The starting design is an antibody Fv, made of heavy (HC) and light (LC) variable domains, modelled against a DUF951 domain-containing protein from Actinomycetota.

Target: MIRIVPIKVGDQVKLKKPHPCGANDWRVIKLGMDIGLQCQKCGRQVRLLRRDFDRRFRGHLDGLDRNGDSLDGNLEGEV

Starting design: VH: EVQLVESGAEVKKPGASVKVSCKASGYTFTDTQLTWVRQAPGQGLEWMGWIYPKNDVKNYAQRLQGRVTMTTDTSTSTAYMELRSLRSDDTAVYYCAREIIITNDDDDDAHDPWGQGTLVTVSS VL: DIQMTQSPSSLSASVGDRVTITCRASQSIEYKLNWYQQKPGKAPKLLISAAYYLQSGVPSRFSGSGSGTDFTLTISSLQPDDFATYYCQQEYSVYLTFGQGTKLEIK

Here is the predicted structure of the unmutated complex.
Amino acid sequence: MIRIVPIKVGDQVKLKKPHPCGANDWRVIKLGMDIGLQCQKCGRQVRLLRRDFDRRFRGHLDGLDRNGDSLDGNLEGEV
Amino acid sequence: EVQLVESGAEVKKPGASVKVSCKASGYTFTDTQLTWVRQAPGQGLEWMGWIYPKNDVKNYAQRLQGRVTMTTDTSTSTAYMELRSLRSDDTAVYYCAREIIITNDDDDDAHDPWGQGTLVTVSS
Amino acid sequence: DIQMTQSPSSLSASVGDRVTITCRASQSIEYKLNWYQQKPGKAPKLLISAAYYLQSGVPSRFSGSGSGTDFTLTISSLQPDDFATYYCQQEYSVYLTFGQGTKLEIK
């Protein structure tokens, strides 16, 4: 009973557990039957089945599901 | 067309260092990891490390820690692998390779380009 | 490091045969396994990524299966161009590792 998570290509997301490189900052690079993600720290690209993505999803990084810029008063791991 | 072109073959003595270059073209150099893999004569593939040029983040095979340095020059789209304190068992062909790209399109993810390989011979 | 063990180390087969090569990881790697083909004097060529995804330009007689620790590469009807050495490679860890290779020869 996993809800379909609304996402689009280019979204930055957090997952249940970090990538083995230690980061938890993923850019959505592919949508479809599977979801393509790129770790923003190390550049590694991974595929998840859509149901696995929906189960592991823990929110958008740029303002908690907002489709706006997080205003950058402090520099995070994006740059 | 995506291409990786490596520097020429090298002959070295034990204890020396070697620096192999890998010039990339046909894609945005900073978008993907670049990996170094070596293959001793008659042997299998051995991963050496990867580097992500955008952030200069890198990781090396544990057996090579302390002897290997990987760098990039984004202004020339060139990656470098330096291996120090060479031994005879470092004799190998050294490859650079671009990481797999996930896309919905066939064109770019169809090809996981590798350099042509650089033979490094370490002998007394 | 995650160790990758291929079986068999070498294999003789005839054109038209169905060929299966296995790869076992020392721990779960989910489906983060790649298959490469290498011919003598050439760089490796990626055949399959993420255990299942056939790369563009790779013949449909190649397929991959498995997840967790046990993976297979299958060639459904062997062709002359398929005689090569095959490597599996995991990318679950930040420390990548290759299997030792499986040499596929003409019987």

Numbering runs sequentially along each chain, and residues without an HC or LC label belong to the target. HC CDR1 and CDR2 gather around the target's Lys41, Cys42 and Gly43, while HC CDR3 lies against the strand from Gln45 to Arg47. The LC contacts Pro20, Cys21, Arg44, Val46 and Arg47, and forms a salt bridge with Arg56.

All structures and binding effects here are computed, and none is measured. Each candidate is built on, and compared with, the best design so far, called the reference.

## Candidate 1: HC 100

Mutating HC Ile100 to Pro is expected to enhance affinity. Both residues only graze target Gln45 from CDR3, so the contacts do not explain the gain. This candidate becomes the reference.

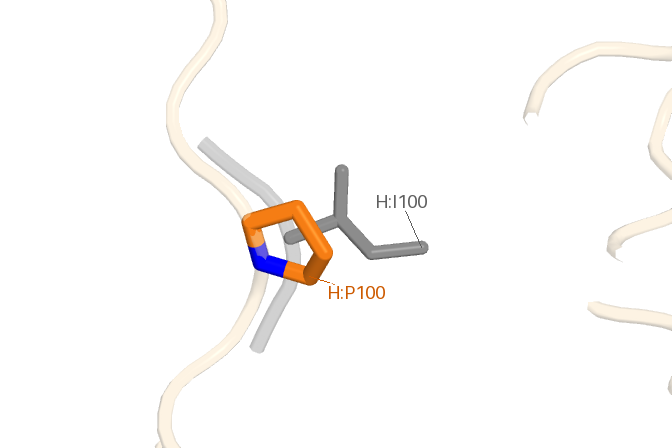
HC Ile100 to Pro, with the old side chain gray and the new one orange; target residues, blue in these close-ups, are too distant to appear here. Each close-up shows one of several predicted models, with close polar atoms joined by dashes; some don't hold up in repeat predictions, and the text doesn't count them.

## Candidate 2: LC 32 and 53

LC Lys32 to Glu with LC Tyr53 to Arg scores level with the reference. Glu32, in LC CDR1, packs against target Val46 more closely than the lysine did. In LC CDR2, Arg53 gives up the tyrosine's hydrogen bond to target Asp34 and puts a positive charge beside Arg47, while LC Tyr52 picks up a bond to Asp34. Gains and losses may cancel, and neither mutation is kept.

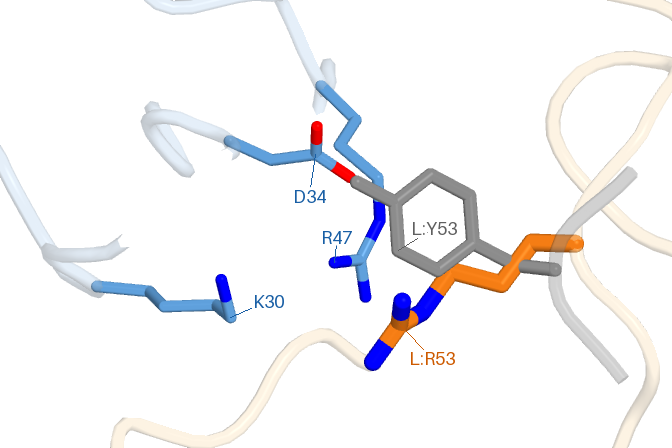
LC Tyr53 to Arg, with target Lys30, Asp34 and Arg47.

## Candidate 3: LC 92

LC Tyr92 to Leu is predicted to be harmless. Either side chain merely brushes target Pro20 from CDR3, so the ring appears to contribute little in this reference, which stays unchanged.

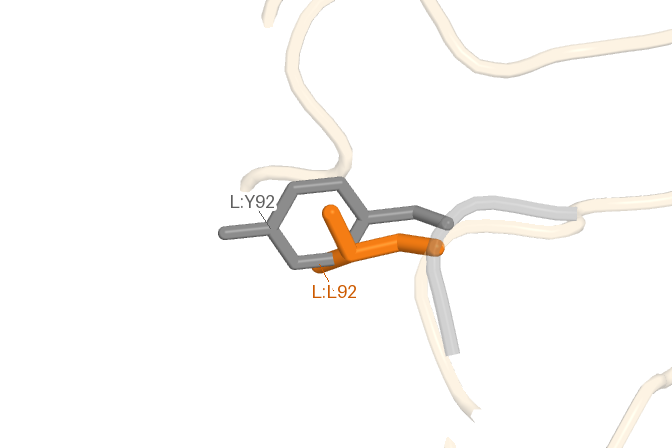
LC Tyr92 to Leu, with no target residue near enough to draw.

## Candidate 4: HC 102 and LC 53

HC Ile102 to Arg with LC Tyr53 to Lys underperforms in silico. The CDR3 isoleucine packs against target Ile29, Lys30, Gln45, Val46 and Arg47, whereas arginine keeps only the backbone hydrogen bond to Gln45. LC Lys53 loses the bond to Asp34 and sits near the like-charged Arg47. Lost packing and repulsion are both plausible causes, and the pair is dropped.

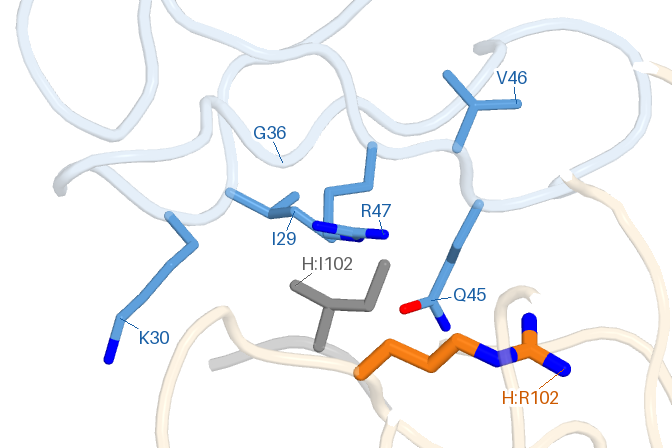
HC Ile102 to Arg, with target Ile29, Lys30, Gly36 and Gln45 to Arg47.

## Candidate 5: HC 103

Changing HC Thr103 to Gln leaves predicted affinity about the same. The threonine skims target Ile29 and Lys30, and the glutamine skims Lys30 and Arg47. The longer side chain finds no firm partner and is not adopted.

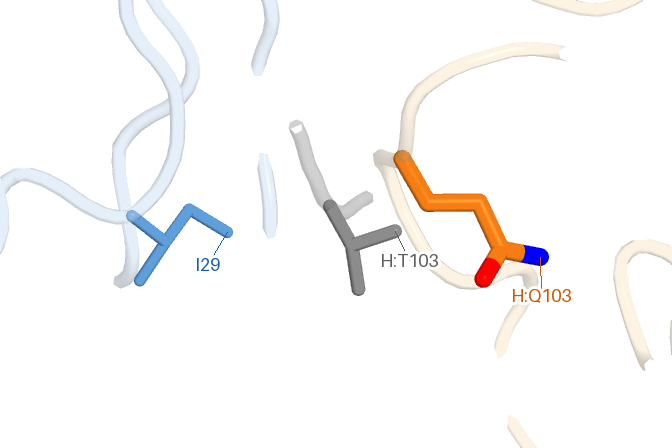
HC Thr103 to Gln, near target Ile29.

## Candidate 6: HC 32 and 102

HC Thr32 to Tyr with HC Ile102 to Trp scores below the reference. Position 32, in CDR1, hardly reaches target Gln45 either way. The tryptophan gains Asp34, Ile35 and Gly36 but stops packing against Ile29, Gln45 and Val46. HC Glu99 also loses its contacts with Arg44 and Gln45, and HC Val57 its contact with Cys42. The large ring may displace its neighbors, though the tyrosine could share the blame. Both are discarded.

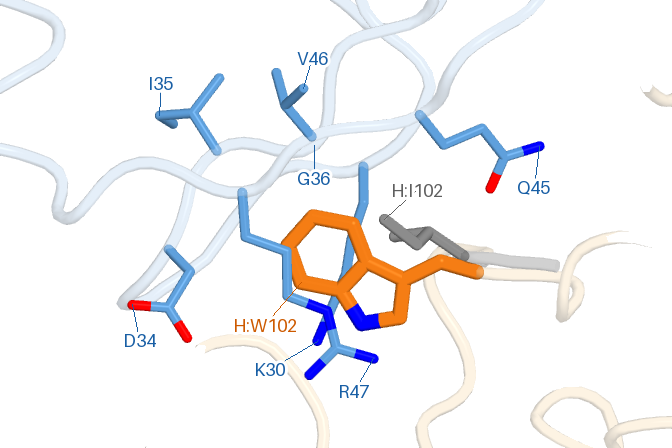
HC Ile102 to Trp, with target Lys30, Asp34 to Gly36 and Gln45 to Arg47.

## Candidate 7: HC 52

HC Tyr52 to Leu is expected to reduce affinity sharply. The CDR2 tyrosine lies against target Lys41, Cys42 and Gly43, and with leucine the complex cannot be modelled reliably. A broad, flat ring probably suits this stretch, where glycine leaves the backbone exposed. The tyrosine stays.

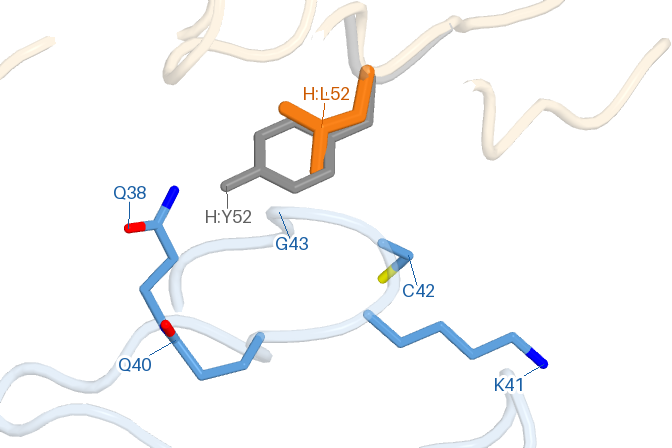
HC Tyr52 to Leu, laid onto the earlier pose, with target Gln38 and Gln40 to Gly43.

## Candidate 8: HC 57 and LC 93

HC Val57 to Gln with LC Ser93 to Pro scores far below the reference. The glutamine, in HC CDR2, keeps the valine's contact with target Lys41 but loses Cys42. The proline, which has no backbone NH, packs against Pro20 and gives up the serine's backbone hydrogen bond to Arg44. Bonds from LC Glu91 to Arg44 and HC Asn55 to Gln40 also disappear. Both chains seem disturbed, so neither mutation can be singled out, and neither is kept.

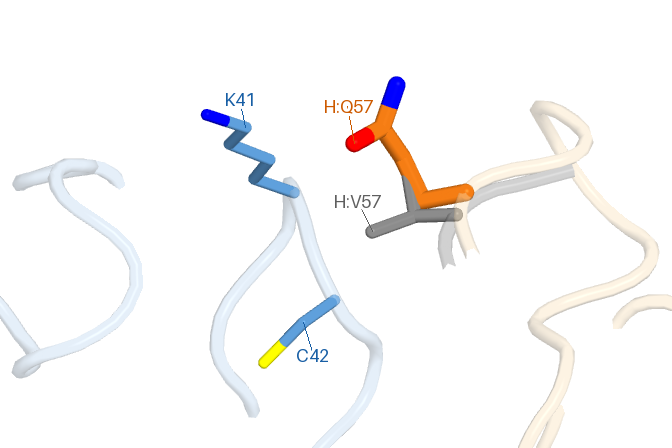
HC Val57 to Gln, with target Lys41 and Cys42.

## Candidate 9: HC 100

HC Pro100 to Tyr performs on a par with the reference in silico, despite adding a backbone hydrogen bond to target Gln45. Since such different residues do equally well, proline's rigidity alone is unlikely to explain its advantage over isoleucine. The proline remains.

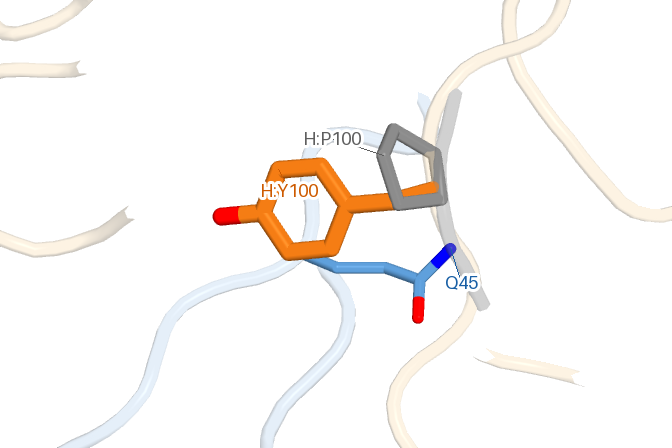
HC Pro100 to Tyr, with target Gln45.

## Candidate 10: HC 33

HC Gln33 to Leu is predicted to be very harmful. The CDR1 glutamine hydrogen-bonds to the backbone of target Cys42 and packs against Gly43 and Arg44, while the leucine variant yields no dependable binding mode. Leucine is similar in size but cannot make that bond, suggesting that the polar amide matters. The mutation is rejected.

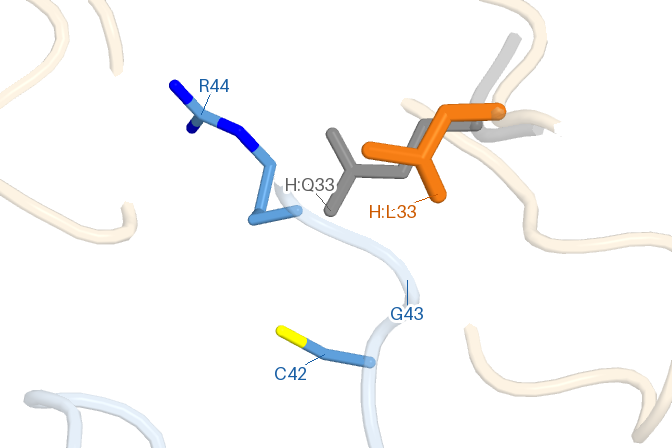
HC Gln33 to Leu, with target Cys42, Gly43 and Arg44.

## Candidate 11: LC 92

LC Tyr92 to Ala scores about the same as the reference. Contact with target Pro20 stays marginal, as it did with leucine, so size seems to matter little here. The tyrosine is retained.

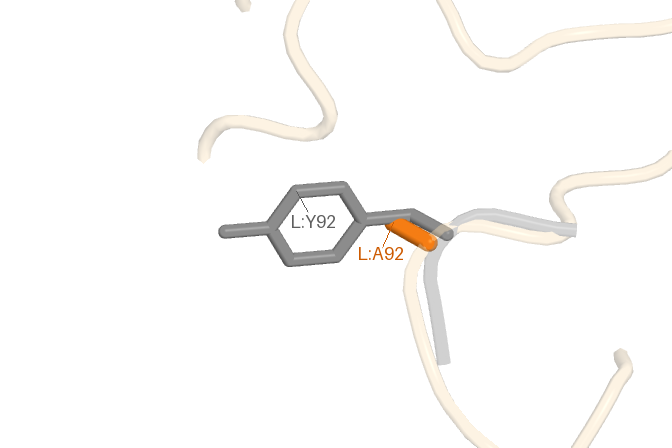
LC Tyr92 to Ala, with no target residue close enough to show.

## Candidate 12: LC 93

LC Ser93 to Thr is predicted to be neutral. The backbone hydrogen bond to target Arg44 gives way to light contact with Pro20 and Arg44. Losing that bond alone is therefore unlikely to explain candidate 8. The reference keeps serine.

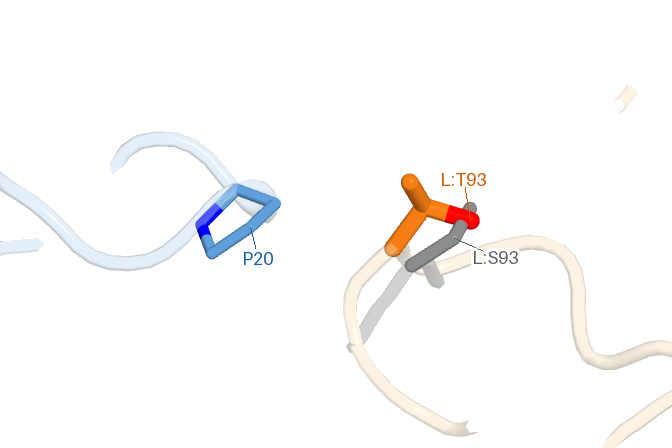
LC Ser93 to Thr, near target Pro20.

## Candidate 13: HC 57

HC Val57 to Trp is expected to reduce affinity. Both residues pack against target Lys41 and Cys42, so the contacts offer no clear reason. A compact hydrophobic side chain may simply fit better, and valine stays.

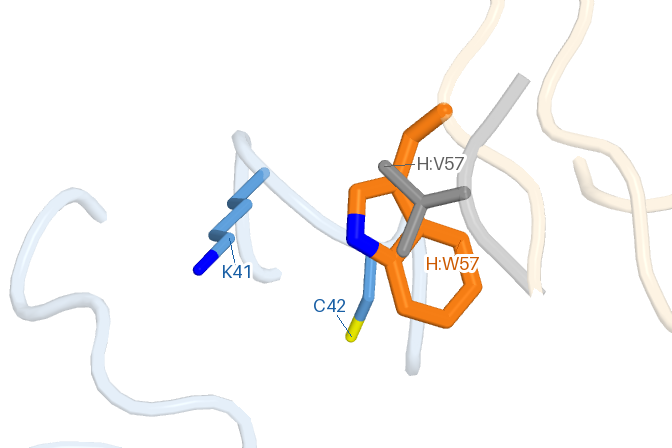
HC Val57 to Trp, with target Lys41 and Cys42.

## Candidate 14: HC 103

HC Thr103 to Ser makes no appreciable difference in silico. Serine only just reaches target Lys30. With longer and shorter replacements both tolerated, this position looks peripheral, and it is left as it is.

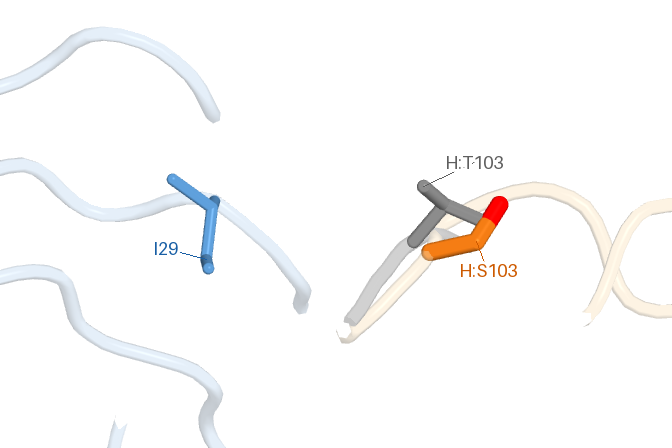
HC Thr103 to Ser, near target Ile29.

## Candidate 15: HC 101

HC Ile101 to Gln outperforms the reference in silico. The CDR3 isoleucine scarcely meets target Gln45, whereas glutamine hydrogen-bonds to it. An amide can both donate and accept hydrogen bonds, which probably makes it the better partner. LC Lys32 also settles against Val46, although HC Asn104 loses its bond to the Leu31 backbone. This is the new reference.

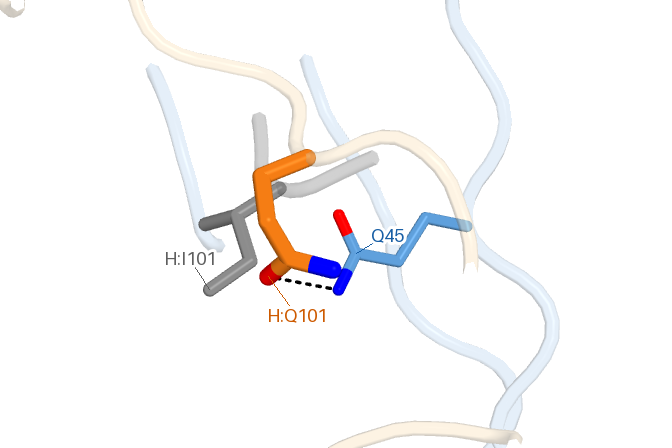
HC Ile101 to Gln, with target Gln45.

## Candidate 16: HC 52 and 55

HC Tyr52 to His with HC Asn55 to Gln underperforms badly in silico, and no reliable complex emerges. In the reference, the tyrosine covers target Lys41 to Gly43, and the asparagine hydrogen-bonds to the backbone of Gln40 and Lys41. A smaller ring, a longer amide or both may spoil this close fit. The pair is set aside.

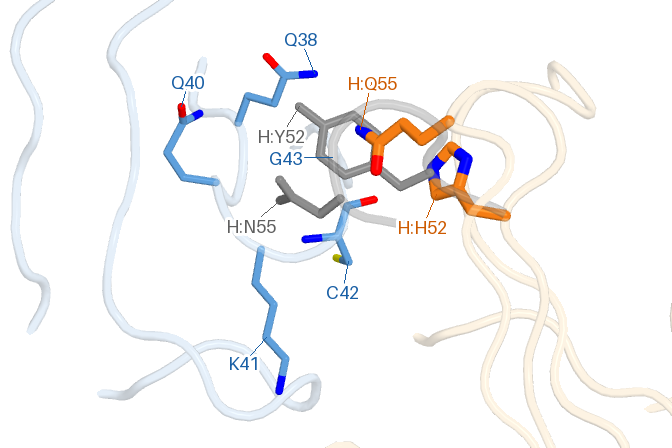
HC Tyr52 to His and HC Asn55 to Gln, with target Gln38 and Gln40 to Gly43.

## Candidate 17: LC 32 and 91

LC Lys32 to Glu with LC Glu91 to Val scores above the reference. Their direct contacts persist: position 32 packs against target Val46, and position 91, in CDR3, bonds to Arg44 through its backbone. Elsewhere, HC Ile102 gains contact with Ile29, HC Asn104 bonds to Leu31 and LC Tyr52 bonds to Asp34, while LC Val94 loses Pro20.

Replacing lysine with glutamate may suit this arginine-rich strand, but the other mutation removes a negative charge, and LC Glu32 brought no net gain in candidate 2. The credit belongs to the pair, which enters the reference.

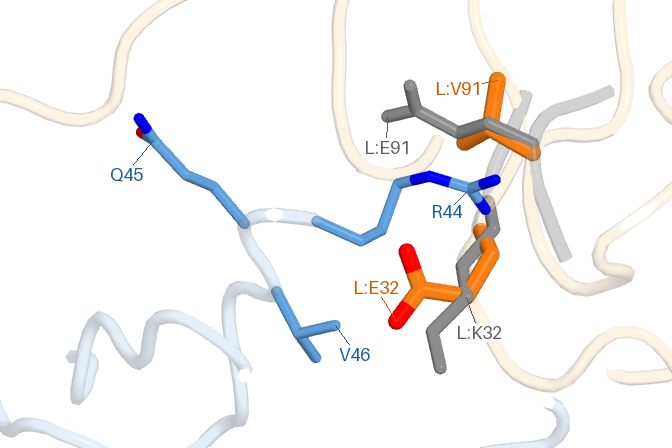
LC Lys32 to Glu and LC Glu91 to Val, with target Arg44, Gln45 and Val46.

## Candidate 18: HC 99 and LC 52

HC Glu99 to Ser with LC Tyr52 to Asp is predicted to be strongly harmful. The CDR3 glutamate packs against target Arg44 and Gln45 and bonds to the Gln45 backbone, while serine makes no lasting contact. LC Asp52, in CDR2, forms a salt bridge with Arg47 but gives up the tyrosine's bond to Asp34 and its packing on Asp34 and Leu49. The salt bridge from LC Glu30 to Arg56 also goes. The new charge pair apparently cannot offset these losses, and neither mutation is kept.

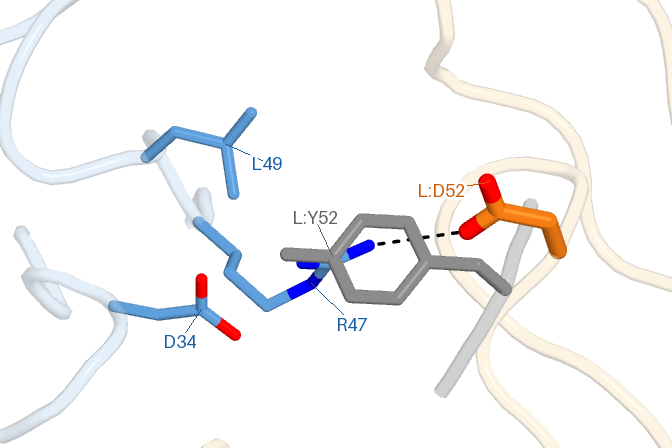
LC Tyr52 to Asp, with target Asp34, Arg47 and Leu49.

## The final design

Candidate 17 is the best overall, carrying HC Ile100 to Pro, HC Ile101 to Gln, LC Lys32 to Glu and LC Glu91 to Val. It scores far above the starting design, and its interface is predicted with confidence.

Final sequence: VH: EVQLVESGAEVKKPGASVKVSCKASGYTFTDTQLTWVRQAPGQGLEWMGWIYPKNDVKNYAQRLQGRVTMTTDTSTSTAYMELRSLRSDDTAVYYCAREPQITNDDDDDAHDPWGQGTLVTVSS VL: DIQMTQSPSSLSASVGDRVTITCRASQSIEYELNWYQQKPGKAPKLLISAAYYLQSGVPSRFSGSGSGTDFTLTISSLQPDDFATYYCQQVYSVYLTFGQGTKLEIK

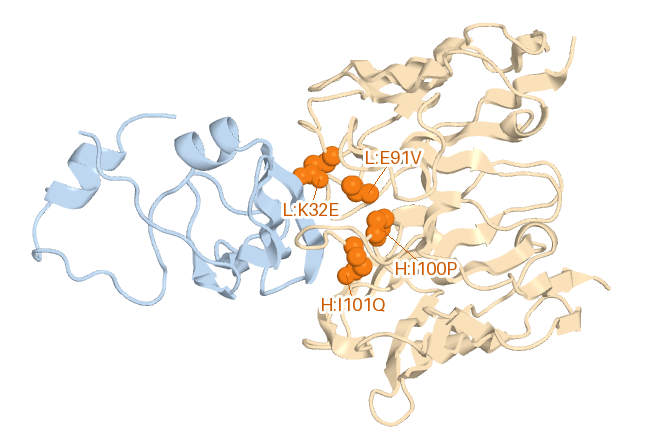
The final complex, with the target pale blue, the binder pale orange and the mutated side chains as orange spheres.

## What the target wants

Around target Gln40 to Gly43, the predictions favor a hydrogen-bonding amide at HC Gln33, a broad ring at HC Tyr52 and a compact side chain at HC Val57. HC Asn55 is also worth keeping, though it was changed only in a pair.

Along Arg44 to Arg47, they favor glutamine at HC 101 to pair with Gln45, proline or tyrosine at HC 100, and LC Glu32 together with LC Val91. Paired mutations suggest keeping a medium-sized hydrophobe at HC Ile102, the long acidic HC Glu99, and LC Tyr52 against Asp34 and Leu49. HC 103 and LC 92 tolerate the replacements tried.

The changes to avoid are leucine at HC 33 or 52, tryptophan at HC 57 and, less certainly, arginine or tryptophan at HC 102 and proline at LC 93. Positive charges beside Arg47 bring no predicted benefit, and neither does a salt bridge gained at the cost of established packing and hydrogen bonds.